How does a protein grip a surface made of small polar side chains, exposed backbone and scattered hydrophobic groups? It must supply hydrogen-bond partners for the first two and close-fitting nonpolar cover for the third. The surface here belongs to an RNase A-like domain-containing protein from Enterobacter, and the binder is a nanobody. All structures and outcomes below are computed, not measured.

Target: MRTRLTNRPTLSGSSTFYNRHIAEDAISRALKFNASYIRNWAKTARSGSKLNIDFFAGKEIGFGIESATGPIIKSHKLRVVLELQFYNNKPYYVLTAFPVLR

Starting nanobody: QVQLQESGGGLVQAGDSLRLSCAASGRTSSIVLMGWFRQAPGKEREFVAGILTKTGNTHYADFVKGRFTISRDNVKNTVYLQMNSLKPEDTAVYYCAAKRLSYGYSDGGSLDYWGQGTQVTVSS

The predicted pose of the binder on its target:
Amino acid sequence: MRTRLTNRPTLSGSSTFYNRHIAEDAISRALKFNASYIRNWAKTARSGSKLNIDFFAGKEIGFGIESATGPIIKSHKLRVVLELQFYNNKPYYVLTAFPVLR
Amino acid sequence: QVQLQESGGGLVQAGDSLRLSCAASGRTSSIVLMGWFRQAPGKEREFVAGILTKTGNTHYADFVKGRFTISRDNVKNTVYLQMNSLKPEDTAVYYCAAKRLSYGYSDGGSLDYWGQGTQVTVSS
Repeated sequence: MRTRLTNRPTLSGSSTFYNRHIAEDAISRALKFNASYIRNWAKTARSGSKLNIDFFAGKEIGFGIESATGPIIKSHKLRVVLELQFYNNKPYYVLTAFPVLR
Repeated sequence: QVQLQESGGGLVQAGDSLRLSCAASGRTSSIVLMGWFRQAPGKEREFVAGILTKTGNTHYADFVKGRFTISRDNVKNTVYLQMNSLKPEDTAVYYCAAKRLSYGYSDGGSLDYWGQGTQVTVSS
């Protein structure tokens, strides 16, 4: 199952993607899968609004930890955070993205 | 605030071994993960191996297949990568990197500190 848009709270942890290609591919897939929702959000939200997208990438994309003494957790999911800049119909931007561990 | 210095790179023949070192200095108390990435000519930087600084638990990229071992000197804040059975495909600049523990996912999905890199060249 692919996780779409989420109201999930911000996760704690330190994580990394394995490389830039994996990160860019996962982000692109997350955005394409959610394209209709993102378009509606961009039309209705105020400038400066943020949208969190949690997405199951379908493969291992990175890893991280949730505490200094906890286990290494391999990740198959990411969060993409978009920011809407409402001016002259400018598109949204990817503010940040990272592997999520739960 | 954290400086990472790699050493140990060089030119070797296929099948040879090398040991890379990475010394961390500065404000290292918040570092929870250290590891190695590599960048071959014309390719993107990619994960090789990582080690947790508190527990010593390790994680390796699939291509390593037991040929490389990451370890840490608990006293010196130094991480090592023992590379055995080297192949020409392992030719790359090897970078040491580190990540600090933070509330939330700071700086997105990348490491916080990076070394300058050390060249490893494996001839056939």

Residues are numbered sequentially along each chain, without an antibody numbering scheme. Mutations are always in the binder, and each design is built on and compared with the baseline, the best design so far.

## Design 1

Q: Would H59->M + G108->L be a step backward for this binder?

A: Yes, predicted binding worsens sharply, and no reliable complex emerges. In CDR2, H59 hydrogen-bonds to target Y18 and rests against F63, I72 and K74, while G108 in CDR3 grazes target T96, A97 and F98. Methionine cannot replace that bond and leucine adds bulk, so either could be responsible.

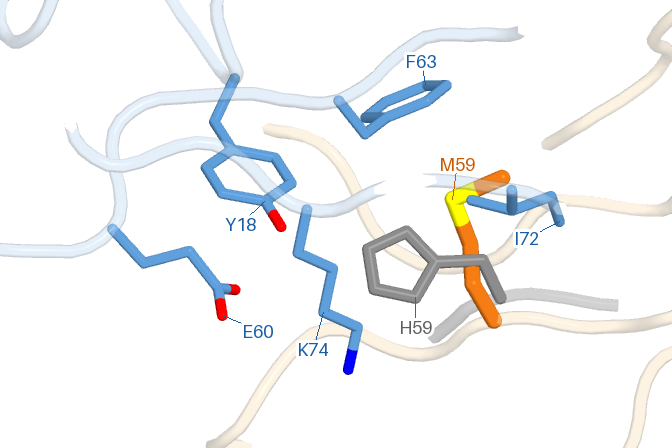
H59->M, with the old side chain in gray, the new in orange, and target Y18, E60, F63, I72 and K74 in blue. In every panel, a dashed line is a polar contact in that particular model; the description keeps to bonds found in a majority of the models.

## Design 2

Q: Does N57->S + D107->S weaken the interaction with the target?

A: No, the modelled interaction tightens, and this becomes the baseline. CDR2 position 57 skims target I72 before and after. In CDR3, D107 has no stable contact, whereas S107 brushes target S12 through S15 and F98. Binder Y105 also trades target L11, G13 and F98 for V81. Removing a charge beside this uncharged stretch may help, but neither mutation can be credited alone.

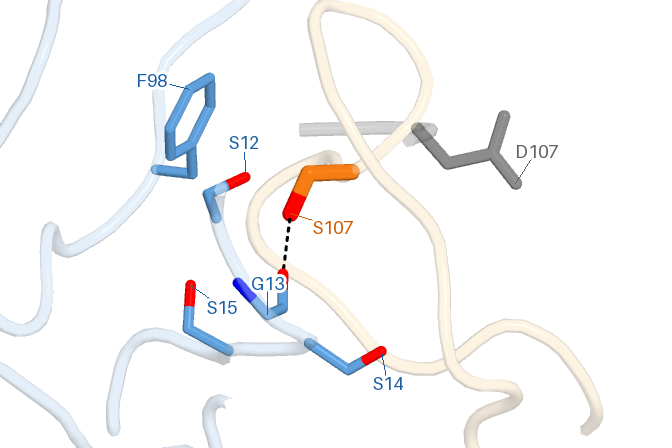
D107->S near target S12 to S15 and F98, with the old binder laid onto the new pose.

## Design 3

Q: Would the V32->A variant bind better or worse than the baseline?

A: Worse, by prediction. V32 in CDR1 nestles against target I65 and A68, but alanine only just reaches I65. Although binder L101 moves against I65, it apparently cannot make up for valine's two lost methyl groups.

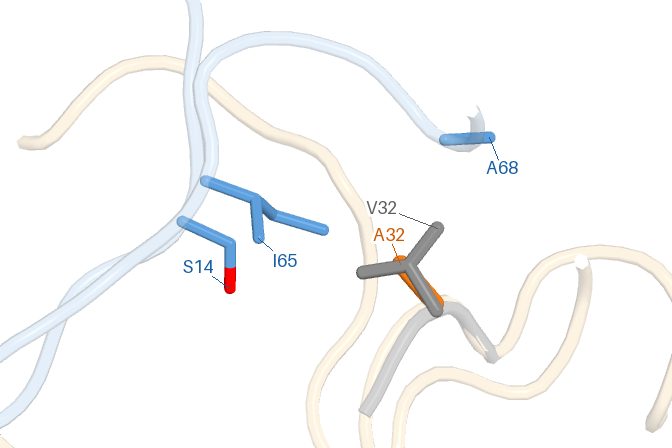
V32->A beside target S14, I65 and A68.

## Design 4

Q: Would S102->Y + G108->L be a step backward?

A: Yes, computed binding worsens. In CDR3, S102 bonds through its backbone to target S14, whereas Y102 pairs with the backbone of G13. Leucine at 108 makes only glancing contacts, as glycine does. Binder Y103 leaves target S12, and Y105 exchanges V81 for F98. The added bulk seems to displace the loop, though the two effects cannot be separated.

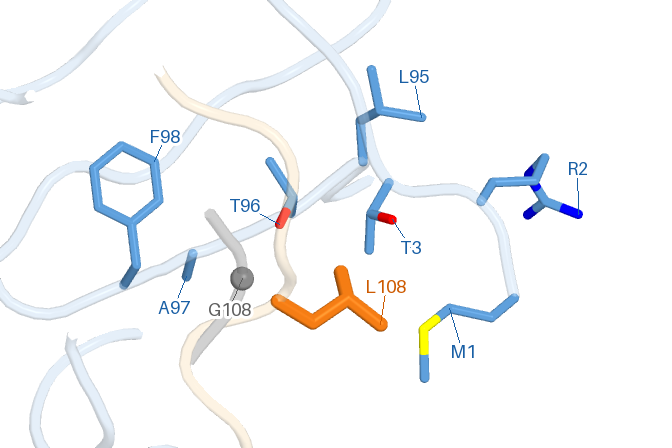
G108->L near target M1 to T3 and L95 to F98.

## Design 5

Q: Does V32->A + S110->G weaken the interaction?

A: Yes, the model weakens it greatly. Alanine again gives up the fit against target I65 and A68. CDR3 position 110 lightly touches target S15 and T16 with either residue. The drop exceeds that for V32->A alone, suggesting that glycine adds a cost the contacts do not reveal.

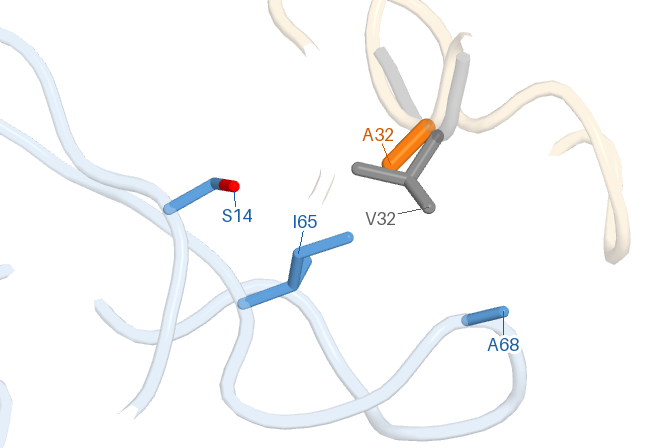
V32->A with target S14, I65 and A68.

## Design 6

Q: Would the K99->E variant bind better or worse?

A: Far worse in the prediction, which finds no dependable binding mode. K99 in CDR3 lies against target S14 and S15. Glutamate reverses the charge and carries it on a shorter chain, perhaps forcing a carboxylate into a spot where it is poorly solvated.

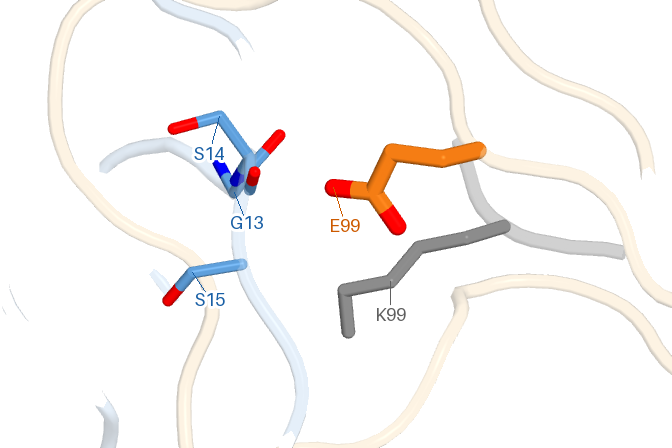
K99->E next to target G13, S14 and S15.

## Design 7

Q: Would Y103->R set this binder back?

A: No, it is a predicted step forward and becomes the baseline. Y103 in CDR3 leans on target S12, while R103 hydrogen-bonds to it through its backbone. Binder K99 gains a bond to the backbone of target S15, and Y105 leaves V81. Since arginine forms no salt bridge, the benefit probably comes from how the loop settles.

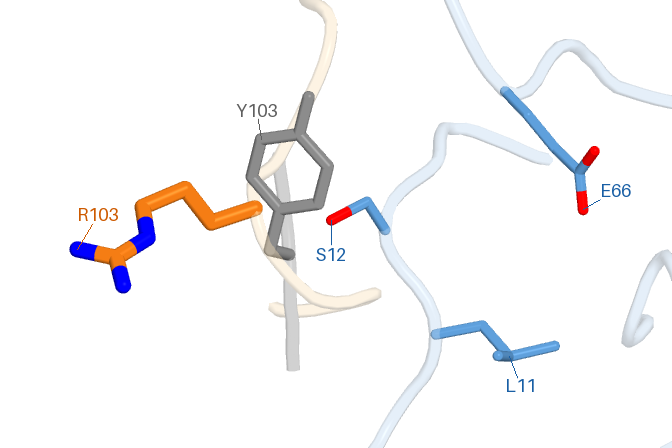
Y103->R among target L11, S12 and E66.

## Design 8

Q: Does S102->P weaken the interaction?

A: Yes, the computed interaction is much weaker. Proline presses against target G13 and S14, but the backbone bond to S14 disappears, as does the bond from binder K99 to target S15. Proline lacks an amide hydrogen and restricts backbone shape, both plausible problems here.

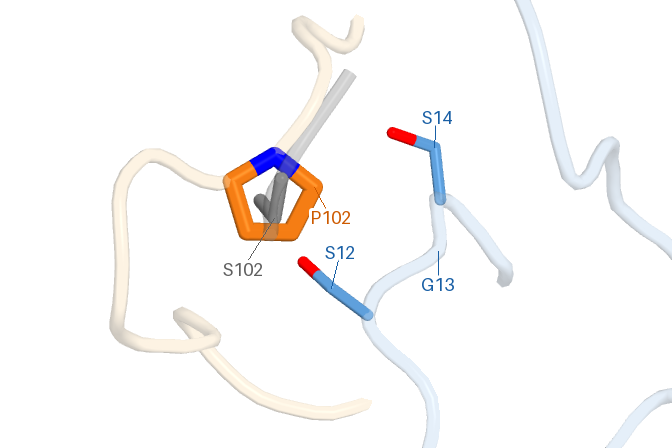
S102->P alongside target S12, G13 and S14.

## Design 9

Q: Would the S110->G variant bind better or worse?

A: Worse, according to the model. Both residues merely skim target S15 and T16, so the contacts offer no explanation. Glycine may make CDR3 more flexible and costlier to hold in its bound shape.

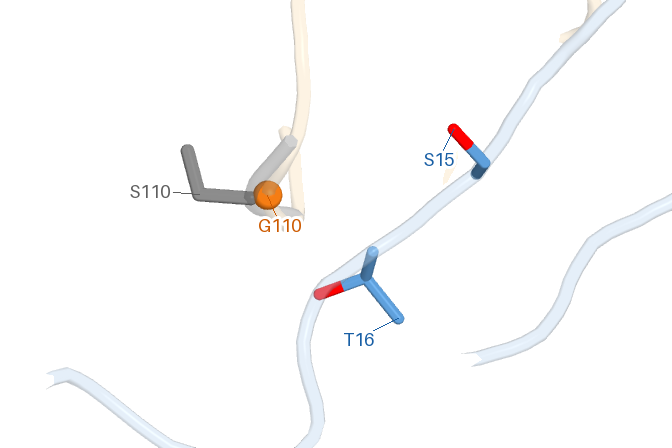
S110->G near target S15 and T16.

## Design 10

Q: Would S102->P + G104->R be a step backward?

A: Yes, a large one by prediction. Proline again removes the bond to target S14. In CDR3, G104 grazes target T10 through G13, but R104 reaches only T10 and L11, and binder L101 loses target G13. Proline is very costly by itself, so arginine's share is unclear.

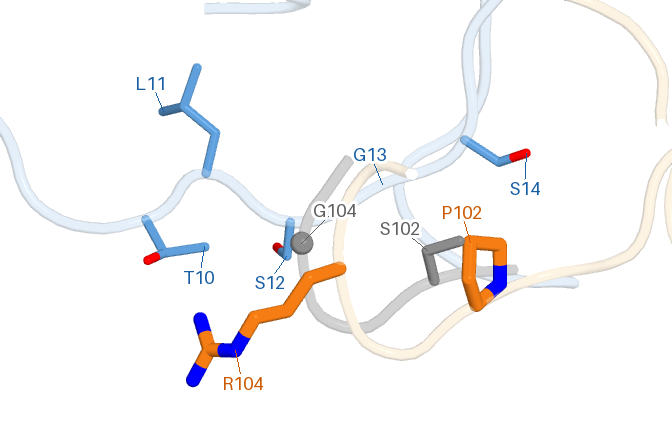
S102->P + G104->R along target T10 to S14.

## Design 11

Q: Does K99->M weaken the interaction?

A: No, the predicted interaction tightens, making this the baseline. Methionine gives up lysine's bond to target S15, but keeps contact with S14 and S15 and adds T16 and I65. Binder L101 also settles onto target I65 and E66. With K99->E in mind, this position seems to favor a long, uncharged side chain that can join the hydrophobic cluster.

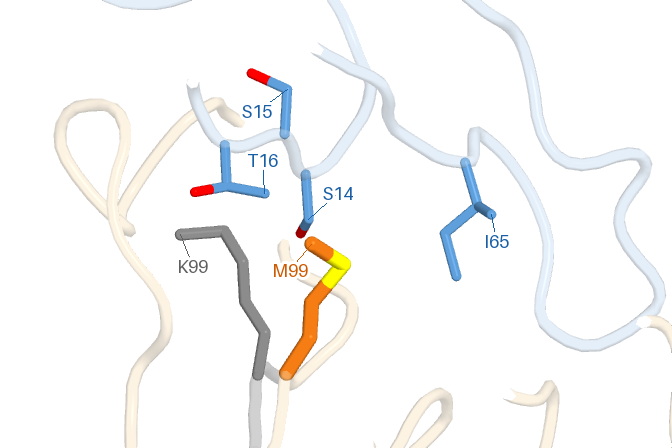
K99->M with target S14, S15, T16 and I65.

## Design 12

Q: Would the L101->Q variant bind better or worse?

A: Much worse, as modelled, with no convincing complex. Binder L101 in CDR3 bridges target G13 and the I65, E66 and S67 segment. Glutamine is similar in size, so its polar amide is the likely mismatch.

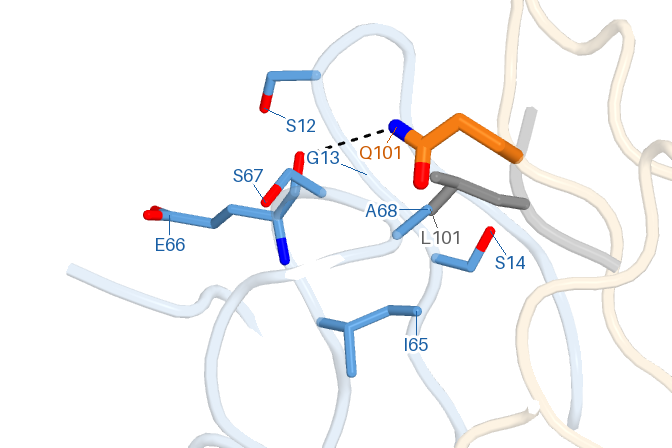
L101->Q near target S12 to S14 and I65 to A68.

## Design 13

Q: Would G109->L be a step backward?

A: No, the prediction is more like standing still, and the baseline stays. The backbone of G109 in CDR3 bonds to target T16 and to the backbone of F17. Leucine only brushes F17, but binder G108 takes over both bonds. The loop appears to absorb the mutation by slipping one residue.

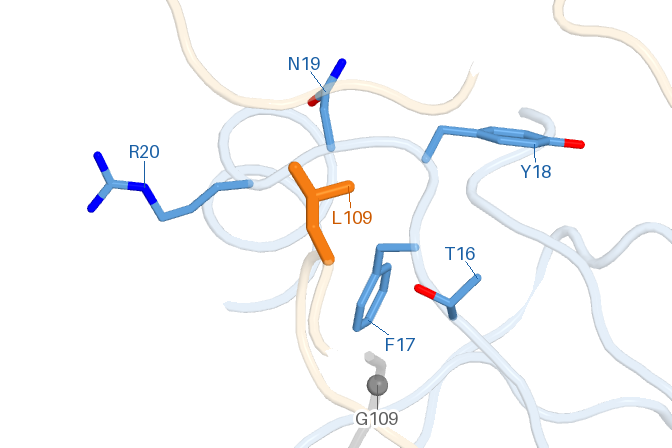
G109->L by target T16 to R20, with the old binder laid onto the new pose.

## Design 14

Q: Does G108->S weaken the interaction?

A: No, the computed interaction is essentially unaffected, and G108 is kept. Serine, like glycine, makes only faint contact with target T96 and A97. There seems to be room for a small side chain but little for it to gain.

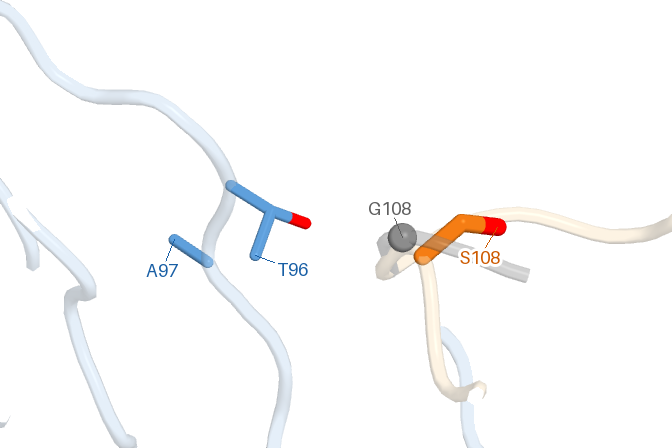
G108->S facing target T96 and A97.

## Design 15

Q: Would the L52->N variant bind better or worse?

A: It is expected to bind far worse. L52 in CDR2 covers target I65 and I72. Asparagine keeps I72 and bonds to the backbone of G70, but loses I65, while binder L33 picks up both isoleucines. One new hydrogen bond apparently cannot pay for putting an amide on this hydrophobic patch.

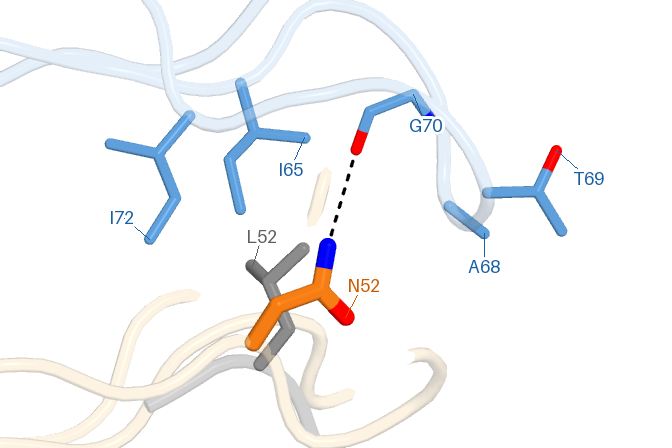
L52->N amid target I65, A68, T69, G70 and I72.

## Design 16

Q: Would R100->G be a step backward?

A: Yes, modelled binding worsens. This CDR3 position bonds to target S14 through its backbone, and glycine preserves the bond, so contacts do not account for the loss. Greater loop flexibility is one possibility.

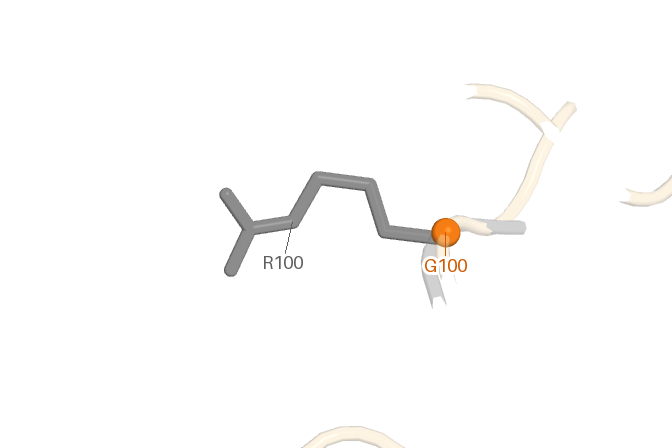
R100->G, with no target residue close enough to be drawn.

## Design 17

Q: Does V32->Y weaken the interaction?

A: Yes, severely in the model, which yields no trustworthy pose. The aromatic ring is probably too large for valine's place against target I65 and A68. Since alanine also fares worse, this space seems to impose a narrow size range.

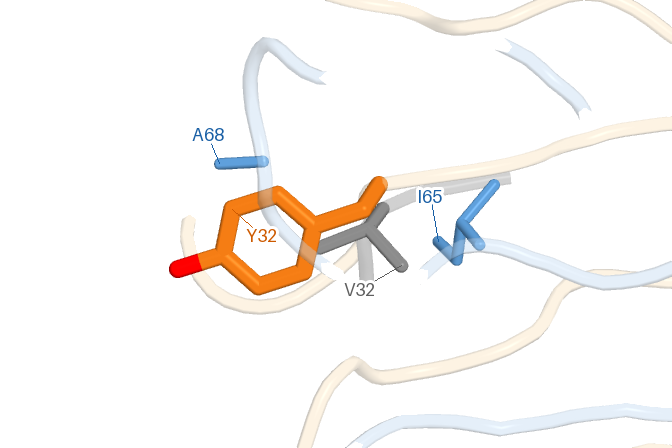
V32->Y against target I65 and A68.

## Design 18

Q: Would the T55->N + R103->I variant bind better or worse?

A: Worse, by prediction. T55 in CDR2 rests on target T69, and asparagine replaces that packing with a bond to its backbone. R103, which in this baseline only grazes target T10, L11 and S12, gives way to an isoleucine with no lasting contact. Either change could carry the cost.

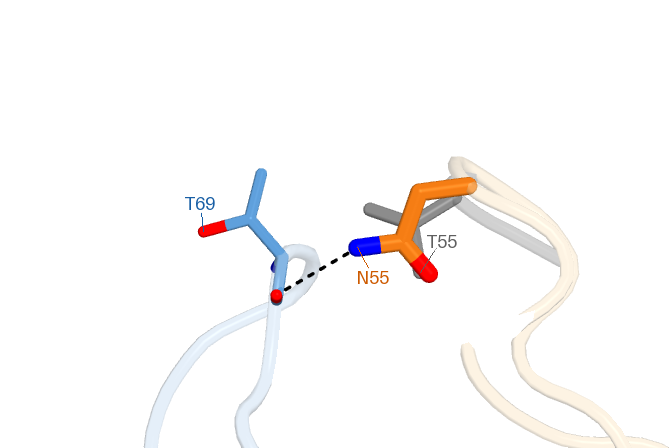
T55->N beside target T69.

## Design 19

Q: Would V32->I + L33->D be a step backward?

A: Yes, predicted binding worsens greatly, and no credible complex forms. In CDR1, V32 sits on target I65 and A68, and L33 on F63. A charge against that phenyl ring is the more obvious suspect, but isoleucine could also crowd position 32.

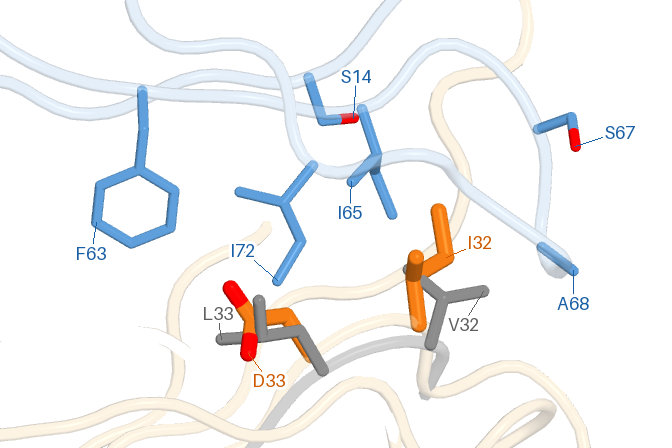
V32->I + L33->D near target F63, I65, A68 and I72, with the variant laid onto the earlier design's pose.

## The resulting binder

The best overall is design 11, carrying N57->S + K99->M + Y103->R + D107->S. It is predicted to bind far better than the starting nanobody, with a confidently modelled interface.

Final sequence: QVQLQESGGGLVQAGDSLRLSCAASGRTSSIVLMGWFRQAPGKEREFVAGILTKTGSTHYADFVKGRFTISRDNVKNTVYLQMNSLKPEDTAVYYCAAMRLSRGYSSGGSLDYWGQGTQVTVSS

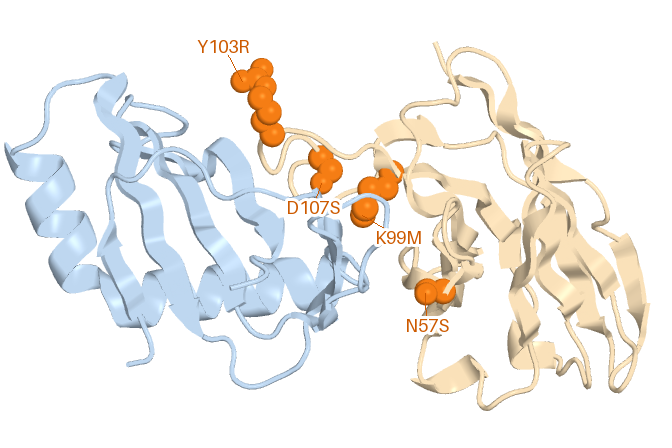
The final complex, with the target in pale blue, the binder in pale orange and side chains that differ from the start as orange spheres.

## What this target asks of a binder

The predictions favor well-fitted nonpolar side chains over target F63, I65, A68 and I72. Binder V32, L52, M99 and L101 surround I65, while L33 covers F63. Position 32 does best with valine, 52 and 101 with leucine, and 99 with methionine.

Along target S14 to F17, the models favor a CDR3 that offers backbone hydrogen bonds, from positions 100, 102 and 109. They also prefer arginine to tyrosine at 103, and serines at 57 and 107 as a pair. Position 108 tolerates serine and 109 leucine, without gain.

Other contacts are present but not tested individually: binder H59 and framework F47 bond to target Y18, framework E44 meets R20 and H21, and Y105 lies against target L11, F98, V100 and L101.

The predictions argue against polar replacements at binder 52 and 101, glutamate at 99, alanine or tyrosine at 32, proline at 102, and glycine at 100 or 110. Above all, they favor keeping the hydrophobic patch covered, even when a mutation offers a new hydrogen bond in exchange.